Interviewer: The target is a type II toxin-antitoxin system RelE/ParE family toxin from Spartobacteria.

Target sequence: MHVELLRGAEADLLEVYVRLEEVRPGLGERFYRTLDAAFERLPNYPEMAPVYRGVYRRLVLRPFGFGIFYAIESDRLMVGAILDLRQDPESIERRLSR

Starting nanobody: QVKLEESGGGLVQAGGSLRLSCAASGRTSSILIVGWFRQTPGKERELVAAILWKGGDTHYADSVKGRFTISRDNAKSTVYLQMNSLKPEDTAVYYCAALGSRLGFSYWGPGTQVTVSS

This is the structural model for those sequences.
Amino acid sequence: MHVELLRGAEADLLEVYVRLEEVRPGLGERFYRTLDAAFERLPNYPEMAPVYRGVYRRLVLRPFGFGIFYAIESDRLMVGAILDLRQDPESIERRLSR
Amino acid sequence: QVKLEESGGGLVQAGGSLRLSCAASGRTSSILIVGWFRQTPGKERELVAAILWKGGDTHYADSVKGRFTISRDNAKSTVYLQMNSLKPEDTAVYYCAALGSRLGFSYWGPGTQVTVSS
């Protein structure tokens, strides 16, 4: 079982990392380390995050307030999005519909 | 397990150009993002530009938009920063850094000095 980021999630990671570094140097790095630790744990507990909608499960990254949206597919965890959970739910839904 | 080495820094007159290179070696297949940062003495480092290793999406700080271009050559495992229309304010040590998907840590090069004289 391994984690794979889809193209959209890779672009999300870039945008989140860059945005946080612009807020304060080192904040994007802290976010990245938190995300990476979650990706190390997730293959061992693929169903640890609750089902959010349809095929997607949502793992919340505290304290940042971002959601990792992923689906379990055979022997892979497919990460489709990394989104700020403070935005309105319709924006999140539109992104996950792609 | 990823090693980064910057090159291409030096002294250049205002209005001139330089091209920085960041050569990656080791487990480069694990790289997600490569970024260029710069730091002047007494200030915090700042992000200059970043690129997705595989997808190629880019980002630029407002202070360098239109003057700097980040690009990649994955066959050579190298990321470039083309710096045009250089200003004295661009004087700094430039670092490249890589963020990996499975290694748990970011990797930093040792830095290369860029000095822009007026």

Designer: All structures and binding changes here come from a prediction model's assessment of each variant, not from measurement.

Interviewer: Numbering each chain sequentially, what does Thr58Val do in the nanobody's CDR2?

Designer: It is expected to make little difference. Threonine only grazes the target's Leu14, and valine makes no lasting contact, so we keep the starting design as the parent.

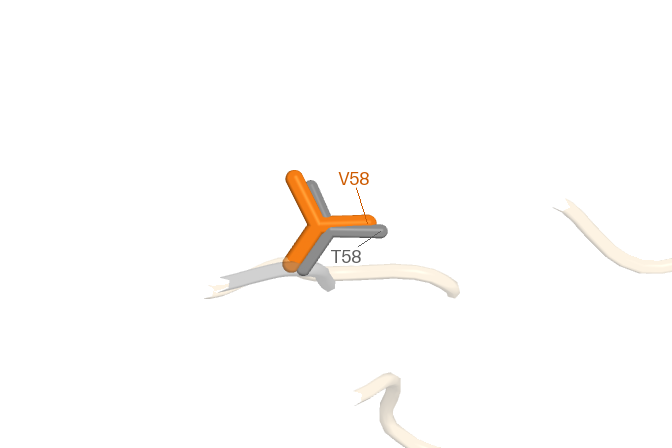
Thr58Val, with the old side chain gray and the new one orange; target residues, blue in these close-ups, are too distant to appear. Only one of the repeated predictions is pictured each time, with dashes for its possible hydrogen bonds; only those that persist from model to model count as bonds in the text.

Interviewer: And Ser101Thr, in CDR3?

Designer: Predicted binding hardly moves. Either side chain just brushes the target's Tyr32 and Asp36.

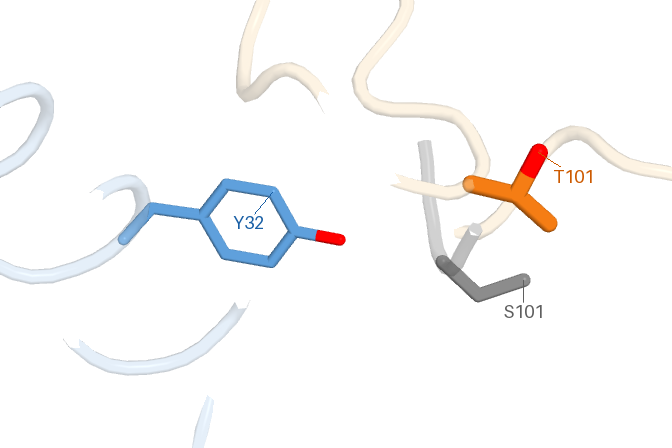
Ser101Thr beside the target's Tyr32.

Interviewer: What about Leu32His, in CDR1?

Designer: That is expected to hurt. Leucine lightly touches the target's Glu10 and Leu13, whereas histidine grazes its Tyr32 instead. Such faint contacts don't explain the loss.

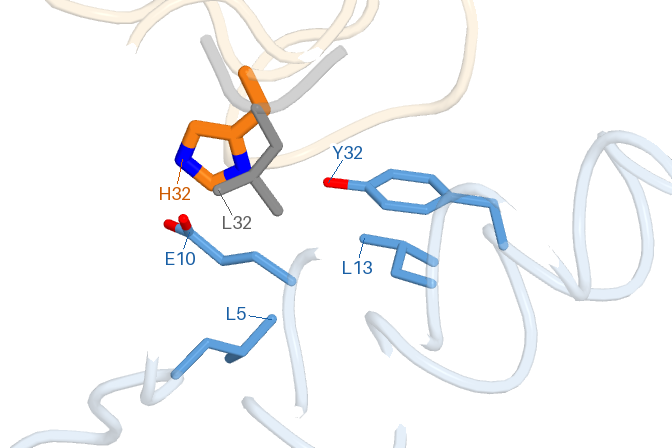
Leu32His with the target's Leu5, Glu10, Leu13 and Tyr32.

Interviewer: How does Ala50Val + Gly55Glu fare in CDR2?

Designer: The pair is expected to hurt badly. Ala50 sits at the edge of the target's Leu14 and Val18, and Gly55 near its Arg7. The mutant cannot be placed reliably on the target, so there are no new contacts to read. Larger side chains may not fit, but neither replacement can be singled out.

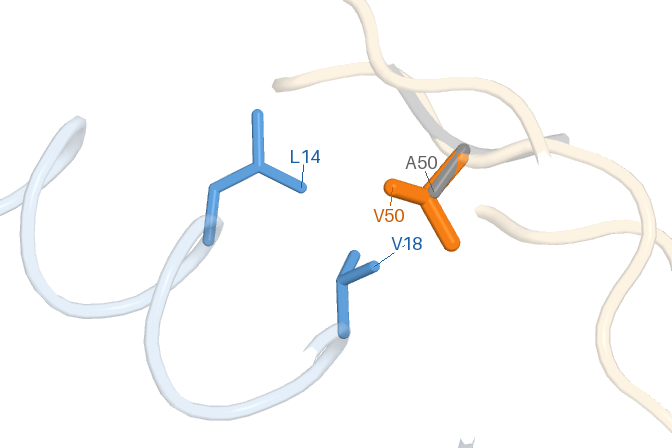
Ala50Val with the target's Leu14 and Val18.

Interviewer: What happens with Ser106Trp, in CDR3?

Designer: We expect it to hurt. Serine hydrogen-bonds to the target's Glu29, while tryptophan packs against and hydrogen-bonds to its Tyr17. The ring's new contacts apparently don't repay giving up Glu29 or accommodating the bulk.

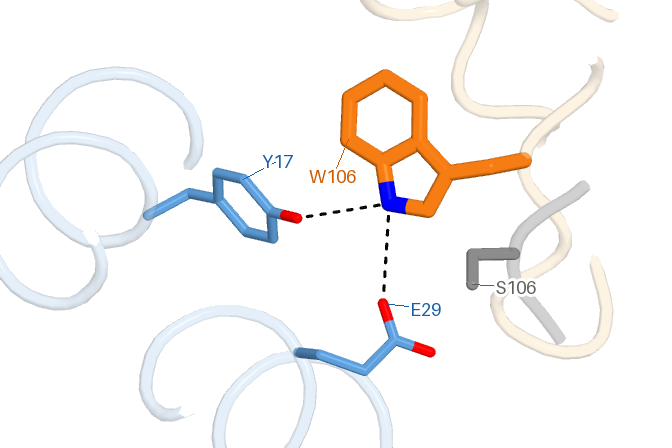
Ser106Trp with the target's Tyr17 and Glu29.

Interviewer: And nearby, Gly104His?

Designer: This is expected to help greatly, and it becomes the parent. Glycine barely reaches the target's Arg33, but histidine can donate a hydrogen bond and finds Glu29. The nanobody also repositions: its Leu47 meets the target's Tyr17, and its His59 settles against Leu14 and Glu15. It gives up Ile33's packing on target Leu13, and hydrogen bonds from His59 to Glu22 and from the Gly100 backbone to Tyr32. The gain may come from the whole rearrangement.

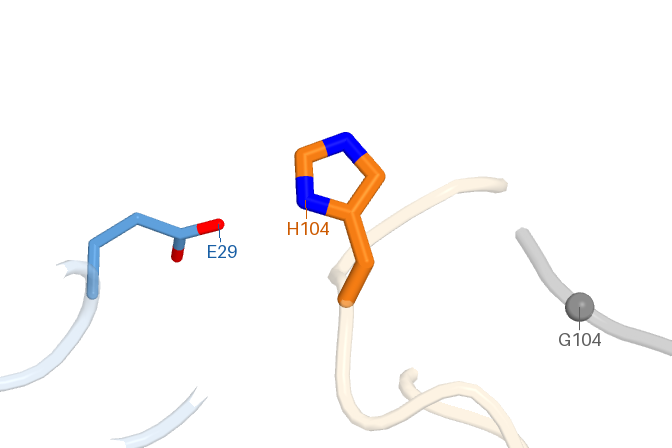
Gly104His with the target's Glu29, the old binder overlaid on the new pose.

Interviewer: On that parent, what does Leu32Arg do?

Designer: It is expected to help, so we carry it forward. Where leucine only skims the target's Glu10 and Leu13, the long, positive arginine forms a salt bridge with Glu10, a plausible source of the gain. The nanobody's Glu44 and Ala50 also pick up packing on target Pro25 and Leu14, and its Leu103 backbone hydrogen-bonds to Asp36.

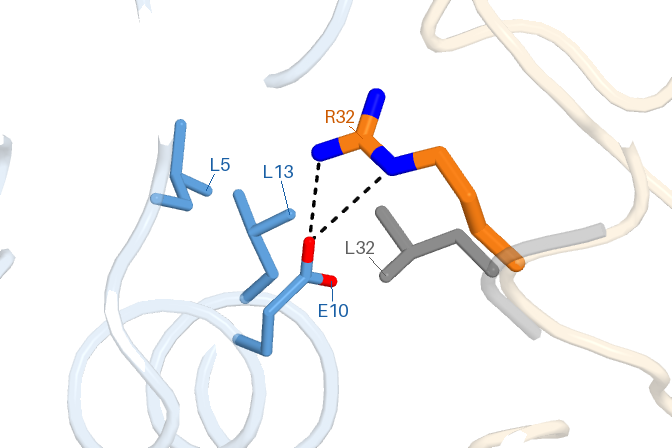
Leu32Arg with the target's Leu5, Glu10 and Leu13.

Interviewer: What about Leu103Gly + Ser106Thr, both in CDR3?

Designer: Together they are expected to hurt. Leu103 nestles among the target's Leu13, Tyr32, Leu35, Asp36 and Phe39, and glycine keeps only the backbone bond to Asp36. Thr106 bonds to target Glu29, which serine no longer does in this parent. However, the pose changes and the nanobody's Arg32 leaves Glu10 for the target's Tyr32. Lost hydrophobic packing seems the likelier cause, though the pair doesn't isolate it.

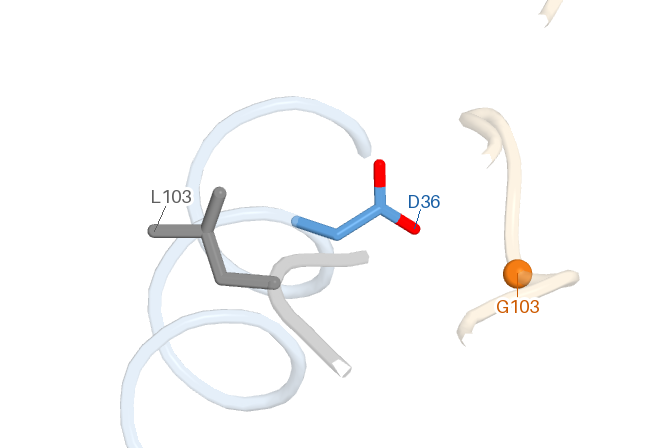
Leu103Gly with the target's Asp36, the old binder overlaid on the new pose.

Interviewer: And Ile51Arg + Leu103Trp?

Designer: This mutant is expected to help and becomes the parent. In CDR2, residue 51 only grazes target Leu14 either way. Tryptophan keeps the backbone bond to Asp36 and covers the target's Leu13, Tyr32, Leu35 and Phe39, while also reaching Leu5. Elsewhere, the nanobody's Leu47 gains target Glu21, and its Ala50 and Gly55 lose their contacts with Leu14 and Arg7. The broad ring may fill the greasy patch better, but Arg51 could contribute too.

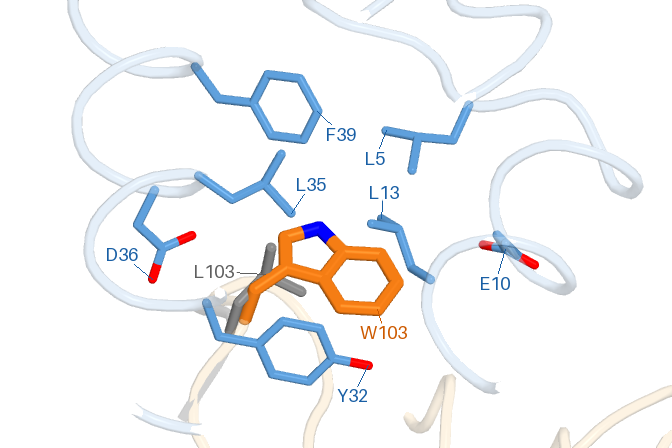
Leu103Trp with the target's Leu5, Leu13, Tyr32, Leu35, Asp36 and Phe39.

Interviewer: What does Trp103Tyr do?

Designer: The swap is expected to hurt. Tyrosine retains most of the packing and the backbone bond, but misses the target's Leu5. That suggests tryptophan's size and shape count, beyond simply being aromatic.

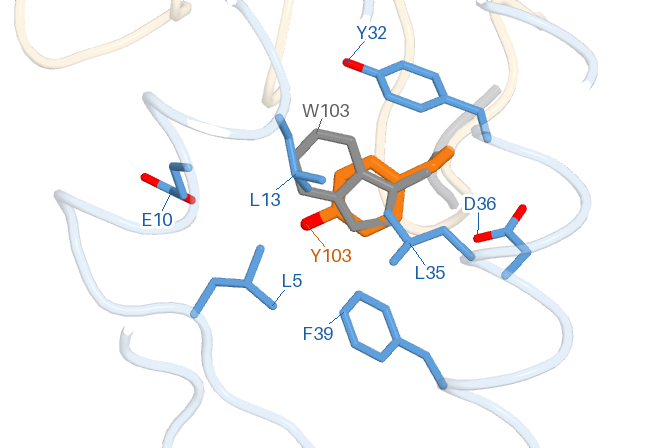
Trp103Tyr with the target's Leu5, Leu13, Tyr32, Leu35, Asp36 and Phe39.

Interviewer: And Trp103Gly?

Designer: It too is expected to hurt. All the side-chain packing goes, leaving the backbone bond to target Asp36. The nanobody shifts, its Arg32 trades Glu10 for the target's Tyr32, and its Phe37 and Leu47 come off Tyr17. Filling this patch seems to steady the wider interface.

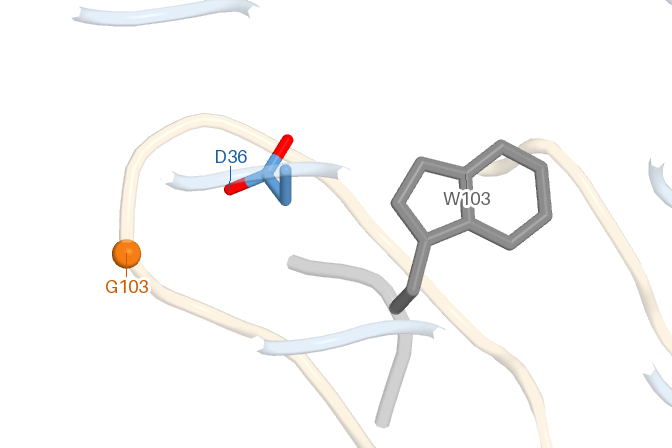
Trp103Gly with the target's Asp36, the old binder overlaid on the new pose.

Interviewer: How about Asp57Tyr, in CDR2?

Designer: We expect that to hurt. Aspartate forms a salt bridge with the target's Arg7, whereas neutral tyrosine lies against Ala11 and Leu14. The nanobody's Leu47 and Asp62 also lose their packing on target Glu21 and Glu22. The charge pair appears worth more than the ring's contacts.

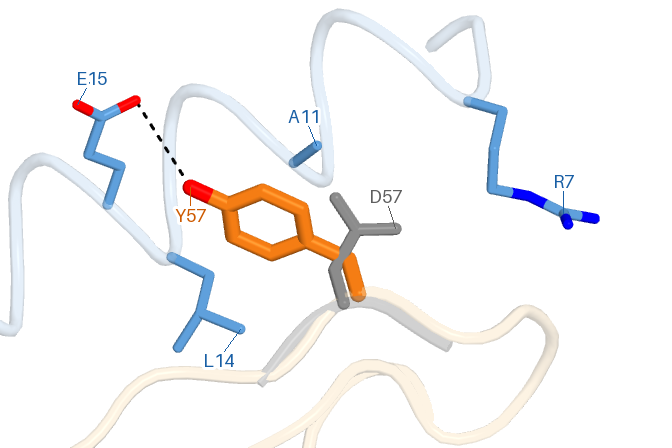
Asp57Tyr with the target's Arg7, Ala11, Leu14 and Glu15.

Interviewer: What comes of Phe105Met, in CDR3?

Designer: Methionine is expected to hurt. Phenylalanine rests against the target's Tyr17, but the flexible replacement lies against Tyr32, Arg33 and Asp36 in an altered pose. The nanobody's Phe37 and Leu47 leave Tyr17 too, and its Arg32 salt bridge breaks. The ring probably helps hold the cluster around Tyr17 together.

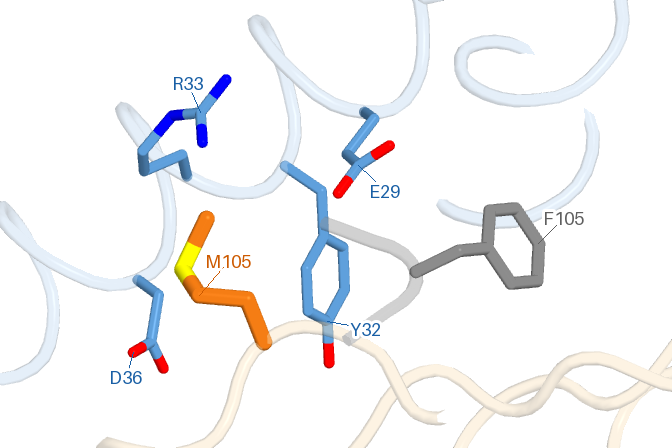
Phe105Met with the target's Glu29, Tyr32, Arg33 and Asp36, the old binder overlaid on the new pose.

Interviewer: And Gly56Arg, in CDR2?

Designer: No real change is expected. Glycine barely meets the target's Arg7, and arginine finds no stable partner. The parent stays.

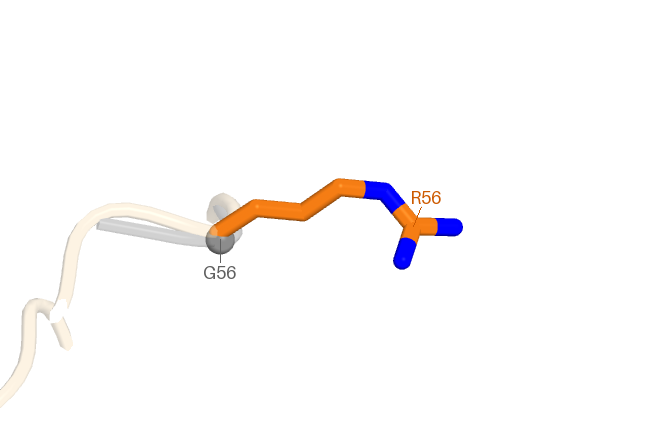
Gly56Arg, with no target residue near enough to draw.

Interviewer: What about Arg102Gln, in CDR3?

Designer: The prediction is essentially level, so we keep arginine. Both residues only brush the target's Asp36, suggesting the positive charge does little here.

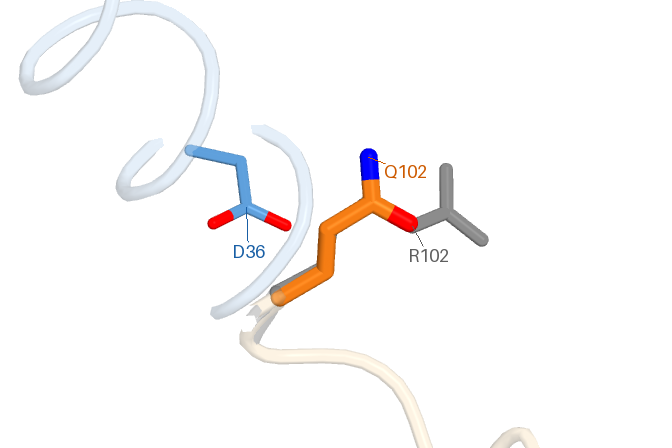
Arg102Gln with the target's Asp36.

Interviewer: How does Leu52Thr + Trp103Ser turn out?

Designer: It is expected to hurt. In CDR2, threonine keeps leucine's contacts with target Glu10 and Leu14 but loses Ala11. Serine abandons the hydrophobic patch, only skimming the target's Asp36 and Glu40. The pose moves, and the nanobody's Arg32 pairs with Asp36 instead of Glu10. Losing tryptophan could be enough, given Trp103Gly, so Thr52's share is unclear.

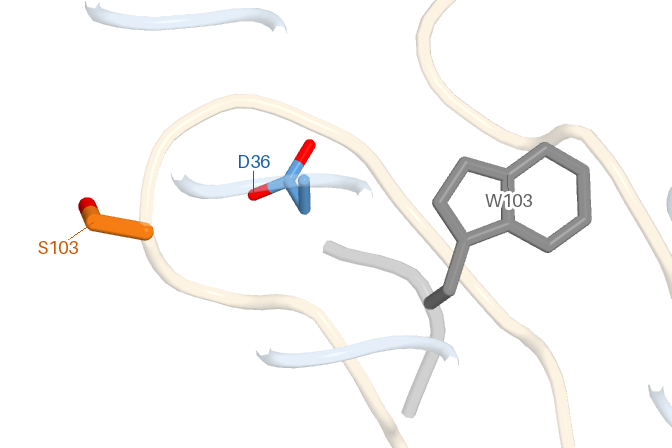
Trp103Ser with the target's Asp36, the old binder overlaid on the new pose.

Interviewer: And His59Tyr + Leu99Met, in CDR2 and CDR3?

Designer: They are expected to hurt severely. Yet residue 59 still lies against the target's Leu14, Glu15 and Val18, and residue 99 against its Tyr32. The nanobody's Leu47 and Asp62 lose packing on target Glu21 and Glu22, but that hardly explains so large a drop, and neither replacement is tested alone.

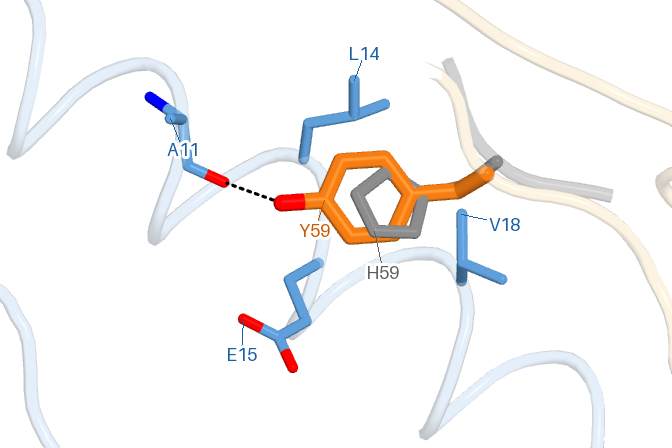
His59Tyr with the target's Ala11, Leu14, Glu15 and Val18.

Interviewer: What does Arg102Lys + Phe105Arg do?

Designer: This pair is expected to hurt a great deal. Lysine, like the arginine before it, grazes target Asp36. Arg105 gives up phenylalanine's packing on Tyr17 and barely reaches the target's Tyr32. The nanobody shifts, losing its Arg32 salt bridge and the contacts of Phe37 and Leu47 with Tyr17. Since glutamine is tolerated at 102 and methionine is not at 105, losing the ring is the likelier cause.

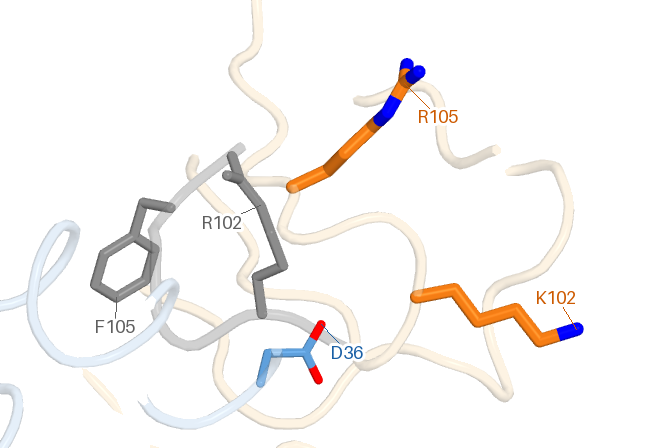
Arg102Lys + Phe105Arg with the target's Asp36, the old binder overlaid on the new pose.

Interviewer: Which design comes out best overall?

Designer: The one carrying Leu32Arg + Ile51Arg + Leu103Trp + Gly104His. It is predicted to bind far better than the start, with a confidently modelled interface.

Final nanobody: QVKLEESGGGLVQAGGSLRLSCAASGRTSSIRIVGWFRQTPGKERELVAARLWKGGDTHYADSVKGRFTISRDNAKSTVYLQMNSLKPEDTAVYYCAALGSRWHFSYWGPGTQVTVSS

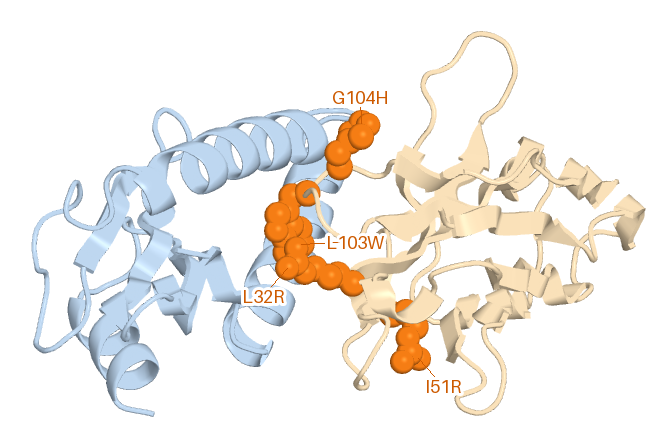
The final complex, target pale blue and binder pale orange, with side chains that differ from the start as orange spheres.

Interviewer: So what does this target want from a binder?

Designer: The predictions favor a large hydrophobic side chain at nanobody position 103, with tryptophan the best tried, covering the target's Leu5, Leu13, Tyr32, Leu35 and Phe39 while the backbone bonds to Asp36. They favor phenylalanine at 105, joining the framework's Phe37 and Leu47 around target Tyr17. Polar partners complete the fit: the nanobody's Arg32 for Glu10, Asp57 for Arg7, and His104 for Glu29.

The nanobody's Leu52 and His59 cover the helix around target Leu14, and its Leu99 meets Tyr32. All three seem prudent to keep, though they are changed only in pairs. Positions 56, 58, 101 and 102 tolerate the single replacements tried, without gain. The predictions argue against shrinking 103, removing the ring at 105, enlarging 50 and 55 together, or trading a well-placed polar contact for aromatic bulk, as at 57 and 106.